# Side-chain swaps in a nanobody against a CHRD domain

The target is a CHRD domain-containing protein from Burkholderiales.

Target sequence: MLTACSGGGALSSNTLTASLNGAQEIPPNASAATANGMATVDMATQVLTATVTSTGMAGTAAHIHNGAPGTNGPVVFPLTETPAGSGRWSTTVTLSGEELHLLQSGNYYFNIHSLIFPNGEIRGQIMARQPTRGGY

Starting nanobody, numbered sequentially rather than by an antibody scheme: EVQLQESGGGLVQAGGSLRLSCAASGRGFSIKVAGWFRQAPGKEREFVAEINPSGSRSYYADSVKGRFTISRDNAKNTVYLQMNSLKPEDTAVYYCAAPQSSWSGGIYWGQGTQVTVSS

Backbone model:
């Protein structure tokens, strides 16, 4: 059941997603590698759990960066590949209020680096799910 | 500080073989992802091969698939490139590469080793 209730339920967690590819890099590249990313925030604790799973590349590093779409920005959080070489990257961190705001406003992106693309091979903005449009 | 040292280059006849080595030195540094790149005179450096930290996955440029094999010995902190069926177009300086850390996208590069394939 979809409810429009205010309050407590909306404060438990928030899930954002990303689709990573080379076309979103700056400058864009033609890499065939892809990744799916997910970021879940427990709104009561502000603990972020972020995961990215890549295919078709050997990543050297993965990060969350601070940068609006179309811009490059600094590393904010590194991710750890576990197991090593698997393409599966994750981190768990507690967010500040400013970091939470930046995440929720679409200013954070995942980036995976490689030897071929040391500044980043594939990138995806971390975006909240679009709200469902009710009746007009 | 971390250094990557290539060895094993030289002059070889077409159809021959060479094995390159890349040894890493520096306290506390272990090679994670590693790769080989090459640069011929007047050309941009190009990707040759890379290998993941465990050695379970390798990726190759199309021009070398089936002829070159990348491998590693983690106990020796060393990466290898076995080059078979060499062609004159494989003539280049070969560079070893490895990431500096997971925090940055920085790359350590070796000094390079010359491979010359005569026809």
């Amino acid at each position: 059941m979809l409810t429009a209730c205010s309050g407590g339920g909306a404060l438990s967690s928030n899930t954002l997603t990303a689709s990573l590819n080379g076309a979103q890099e700056i400058p864009p590249n033609a890499s065939a590698a892809t990744a799916n990313g997910m970021a879940t925030v427990d709104m009561a604790t502000q603990v972020l759990t972020a995961t990215v799973t890549s295919t078709g590349m050997a990543g050297t590093a993965a990060h969350i960066h601070n940068g609006a779409p179309g811009t490059n920005g600094p590393v904010v959080f590194p991710l750890t590949e576990t197991p090593a070489g698997s393409g599966r990257w994750s981190t768990t961190v507690t967010l500040s209020g400013e970091e939470l705001h930046l995440l929720q406003s679409g200013n954070y992106y995942f980036n995976i680096h490689s030897l071929i693309f040391p500044n980043g091979e594939i990138r995806g903005q971390i975006m909240a799910r679009q709200p469902t449009r009710g009746g007009y | 500080e971390v250094q990557l040292q290539e060895s094993g280059g030289g002059l070889v006849q077409a159809g021959g073989s060479l094995r390159l080595s890349c040894a890493a030195s520096g306290r506390g540094f272990s090679i994670k992802v590693a790769g080989w790149f090459r640069q011929a005179p007047g050309k941009e450096r190009e990707f040759v091969a890379e290998i993941n930290p465990s050695g379970s996955r390798s990726y190759y440029a199309d021009s070398v698939k089936g002829r070159f094999t990348i491998s590693r010995d983690n106990a020796k902190n060393t990466v290898y490139l076995q080059m078979n069926s060499l062609k004159p177009e494989d003539t280049a300086v070969y560079y070893c590469a490895a990431p500096q850390s997971s925090w940055s996208g920085g790359i350590y590069w070796g000094q390079g080793t010359q491979v010359t394939v005569s026809s």

Every structure and effect described here is a computed prediction, not a measurement.

## CDR2 and the target's A84–G85 loop

Problem 1. The binder's P53, in CDR2, rests against target A84 and G85. What does P53S do?

Solution. Predicted affinity rises, and this variant becomes the working design. S53 forms a hydrogen bond to the backbone of target G85, which proline's side chain cannot do. That may outweigh a loss elsewhere, the backbone hydrogen bond from binder W103 to target H63.

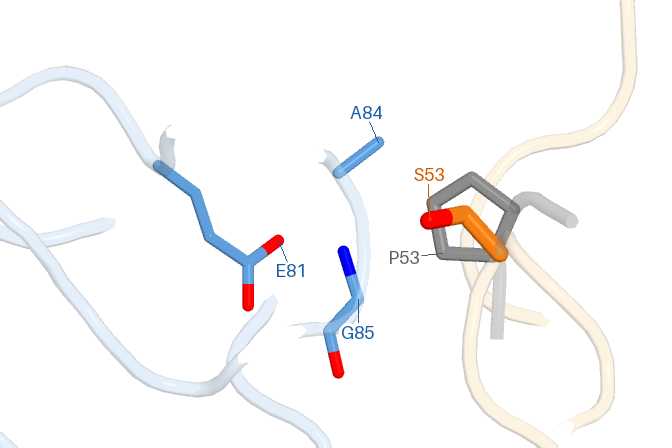
P53S, with the old side chain in gray, the new one in orange, and target E81, A84 and G85 in blue. Dashes in these pictures mark polar contacts in a single prediction; the text follows the consensus of the predictions, so the two can differ.

## Around target L115 and A58

Problem 2. In the binder's CDR3, A97 grazes target L115, while I107 lies against L115 and P118. How does A97M + I107V fare?

Solution. Computed binding goes down sharply, and neither swap is kept. The nanobody can no longer be placed reliably on the target. Methionine may crowd the space beside L115, but the two swaps are not tested separately.

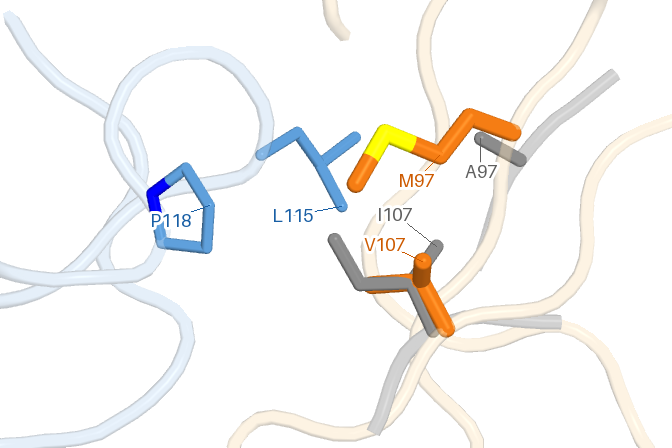
A97M + I107V beside target L115 and P118.

Problem 3. A97F replaces the binder's small alanine, at the edge of target L115, with an aromatic residue. What follows?

Solution. This swap is expected to reduce affinity greatly, so A97 stays. No dependable binding arrangement emerges. Both variants with a larger residue here fare badly, suggesting that the base of CDR3 has little spare room.

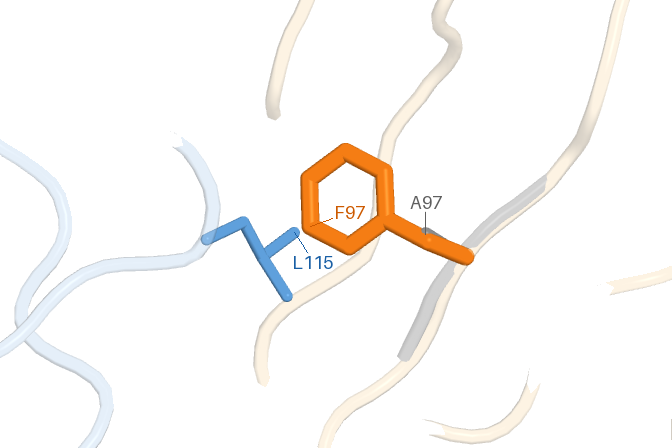
A97F near target L115, with the variant laid onto the earlier design's pose.

Problem 4. Binder V33, in CDR1, touches target A58, T60 and L115, and binder A98, in CDR3, just brushes L115. What is the effect of V33T + A98P?

Solution. Predicted affinity falls steeply, and the pair is dropped. The modelled complex is too uncertain to read contacts from. Threonine brings a hydroxyl into a largely nonpolar contact, while proline restricts the backbone and removes an amide hydrogen. Either could be responsible.

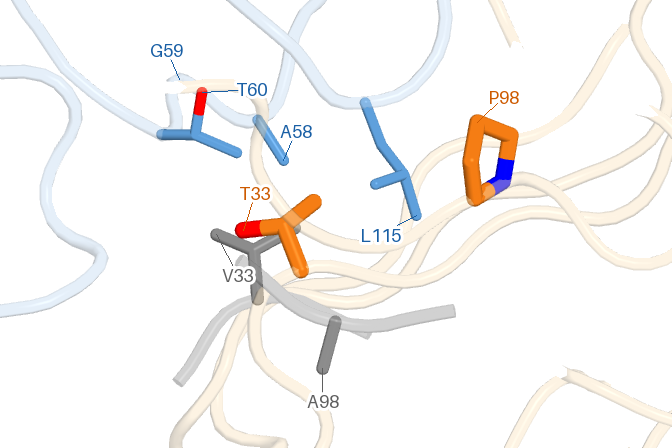
V33T + A98P with target A58, G59, T60 and L115.

Problem 5. The binder's E50, in CDR2, sits against target A58. What happens with E50H?

Solution. The swap is predicted to diminish binding, so E50 remains. H50 still touches A58, and the contacts do not explain the difference. Glutamate's charge or flexibility may suit this position better than a ring does.

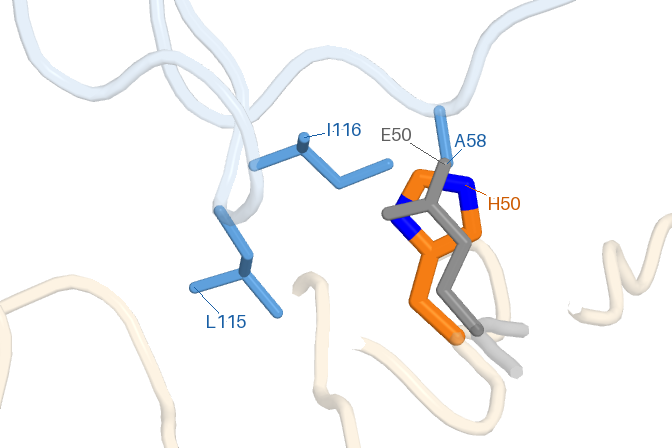
E50H near target A58, L115 and I116.

Problem 6. Binder I107 meets the nonpolar side chains of target L115 and P118. How does I107F compare?

Solution. Computed binding drops far below that of the working design, which keeps I107. The prediction settles on no trustworthy placement. Phenylalanine is hydrophobic too, so its larger, rigid ring is the likelier problem.

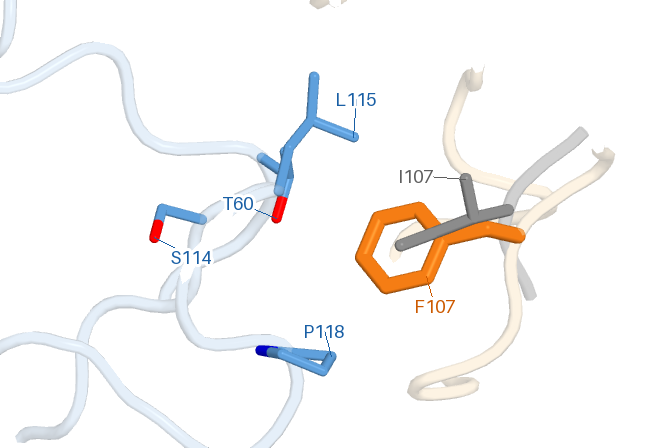
I107F among target T60, S114, L115 and P118.

Problem 7. V33I adds one carbon to the binder side chain that touches target A58, T60 and L115. What does that change?

Solution. Predicted affinity falls sharply, and V33 is retained. I33 keeps A58 and T60 but loses L115. In CDR2, binder N52 loses its hydrogen bond to the backbone of target G85, and binder Y59 leaves target G56. The site seems so closely fitted that a little extra bulk shifts neighboring contacts.

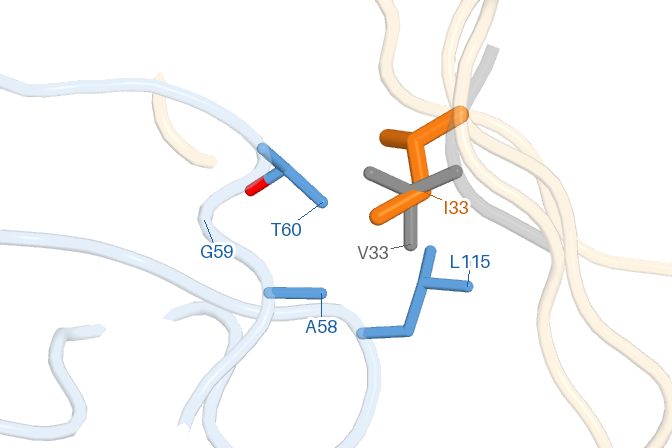
V33I with target A58, G59, T60 and L115.

## CDR2 and the target's G56–A58 loop

Problem 8. Binder R57, in CDR2, has no consistent contact with the target. What comes of R57F?

Solution. The swap is expected to enhance affinity and joins P53S in the working design. F57 lies against target G56, M57 and A58, an uncharged stretch that probably suits a flat, nonpolar ring better than arginine.

Nearby contacts rearrange as well. Binder E50 and Y59 both gain target I116, and Y59 gives up target G56 and M57. Binder N52 trades its packing against target G85 for A58.

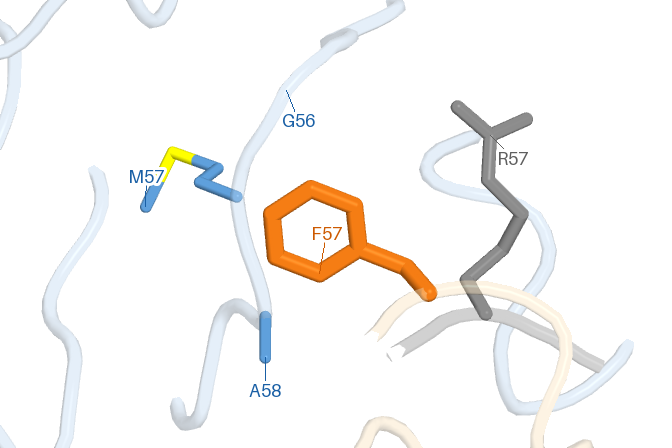
R57F alongside target G56, M57 and A58.

Problem 9. Binder E50 now touches both target A58 and I116. What does E50S do?

Solution. Computed binding goes down by a wide margin, and the swap is discarded. S50 scarcely reaches A58 and loses I116. Serine is probably too short to fill the space, though the earlier histidine result suggests that size alone is not enough.

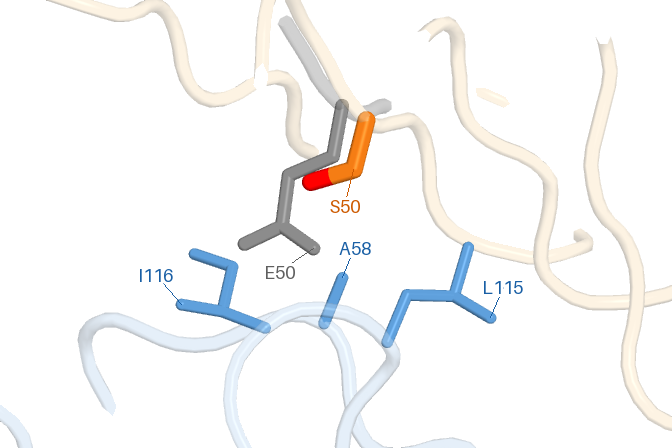
E50S near target A58, L115 and I116.

## Target H63 and the G85 loop

Problem 10. Binder S54, in CDR2, skims target A84 and G85, while binder W103, in CDR3, leans on target P78. How does S54T + W103I fare?

Solution. The pair is predicted to boost binding, and both swaps enter the working design. T54 touches the same loop just as lightly. I103 gives up P78 but restores the backbone hydrogen bond to H63, in a target strand. A smaller side chain may let CDR3 settle against that strand, although neither swap can be credited alone.

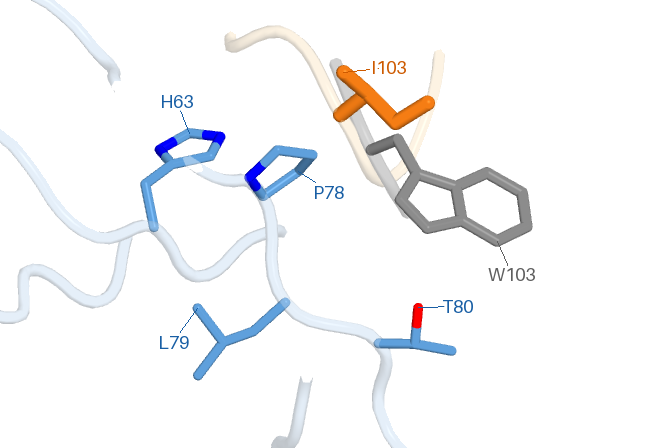
W103I with target H63, P78, L79 and T80.

Problem 11. Binder S53 hydrogen-bonds to the backbone of target G85, and binder S104, in CDR3, makes faint contact with target A61. What is the result of S53P + S104T?

Solution. Predicted affinity is about the same, so the working design stands. P53 exchanges the hydrogen bond for packing against target A84 and G85, which may compensate. T104 remains at the fringe of A61.

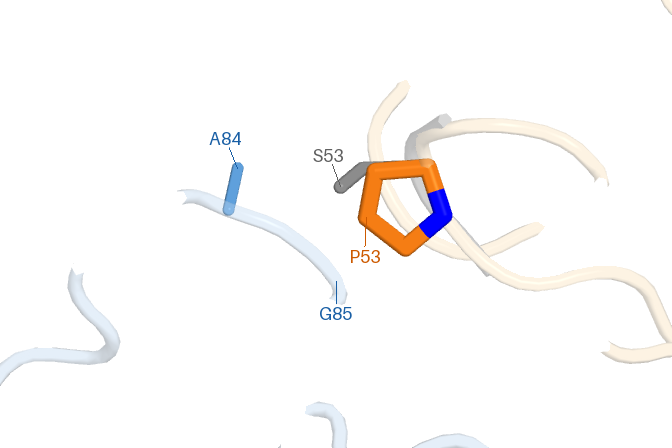
S53P beside target A84 and G85.

Problem 12. What does S53P do on its own, replacing the binder serine bonded to target G85?

Solution. Computed binding again holds about level, and S53 stays. Proline rests against target A84 and G85 as it did at the start. Serine's earlier advantage seems to depend on context, and the swaps adopted since may have made its hydrogen bond less important.

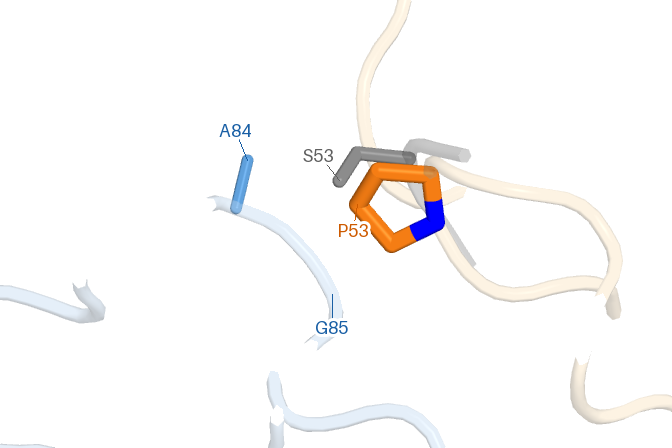
The single swap S53P with target A84 and G85.

Problem 13. The binder's N52 also hydrogen-bonds to the backbone of target G85. What happens with N52S?

Solution. This variant is expected to reduce affinity severely and is set aside. S52 loses the bond and only grazes target A58. Serine can donate a hydrogen bond, but it probably lacks the reach of asparagine's amide. Two neighbors bonded to the same target residue can thus differ greatly in importance.

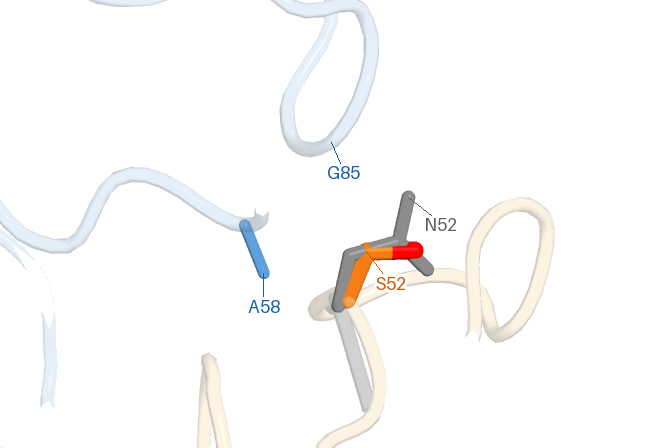
N52S near target A58 and G85.

## The target's L115–P118 loop

Problem 14. Binder I107 still lies against target L115 and P118. What is the effect of I107T?

Solution. Predicted affinity is essentially unchanged, and the working design keeps I107. T107 loses P118 and only brushes L115, so these contacts appear to contribute little. Set beside I107F, this suggests that the position tolerates shrinking better than growing. It also casts suspicion on methionine in A97M + I107V, without proving the case.

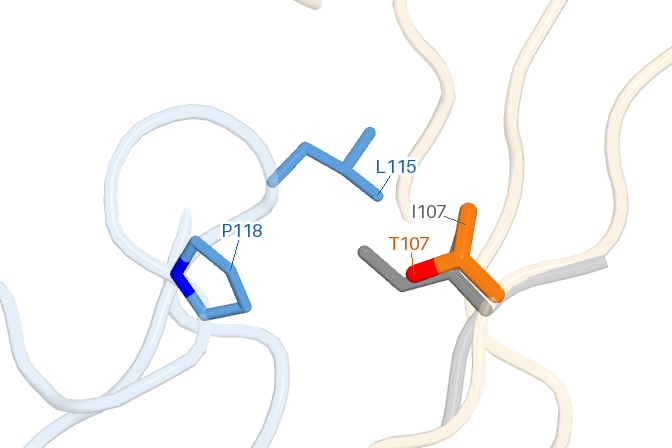
I107T beside target L115 and P118.

Problem 15. Binder E50 contacts target A58 and I116, and binder S101, in CDR3, lightly touches target T60. How does E50H + S101G compare?

Solution. Computed binding goes down, and neither swap is adopted. H50 keeps both contacts, while G101 has no lasting contact with the target. E50H was unfavorable alone in an earlier design and may account for this decline too, but added backbone flexibility from glycine cannot be excluded.

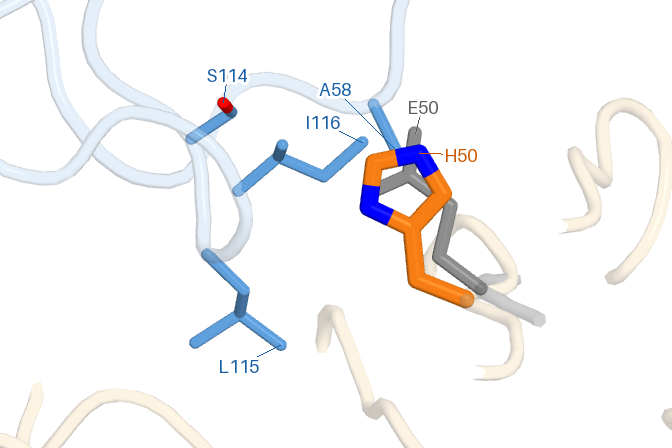
E50H among target A58, S114, L115 and I116.

## The whole interface

The best design is the variant from Problem 10, carrying P53S + S54T + R57F + W103I. Its predicted affinity is far above that of the starting nanobody, and its interface is modelled with confidence.

Final sequence: EVQLQESGGGLVQAGGSLRLSCAASGRGFSIKVAGWFRQAPGKEREFVAEINSTGSFSYYADSVKGRFTISRDNAKNTVYLQMNSLKPEDTAVYYCAAPQSSISGGIYWGQGTQVTVSS

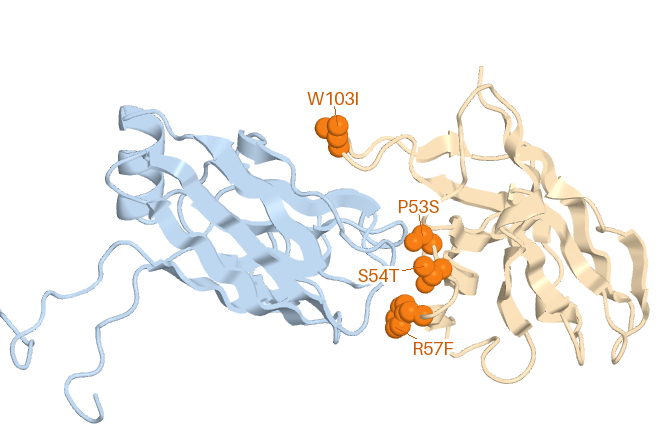
The final complex, with the target in pale blue, the binder in pale orange, and side chains that differ from the start as orange spheres.

The predictions favor a closely fitted, mostly nonpolar surface around target L115 and I116. Binder V33, I107 and framework F37 meet L115, while binder E50, Y59 and framework F47 meet I116. Valine is preferred to isoleucine at position 33, and glutamate to histidine or serine at position 50.

In CDR2, they favor phenylalanine at 57 to cover target G56–A58, and asparagine at 52 to reach the backbone of target G85. Position 53 accepts serine or proline in the final setting. In CDR3, P99 rests on target T60 and I103 makes a backbone hydrogen bond to target H63, though isoleucine's predicted benefit is seen only together with T54.

The swaps to avoid are those that add bulk near target L115, at binder positions 33, 97 and 107, and those that shorten binder E50 or N52 to serine. The pair V33T + A98P is also strongly disfavored.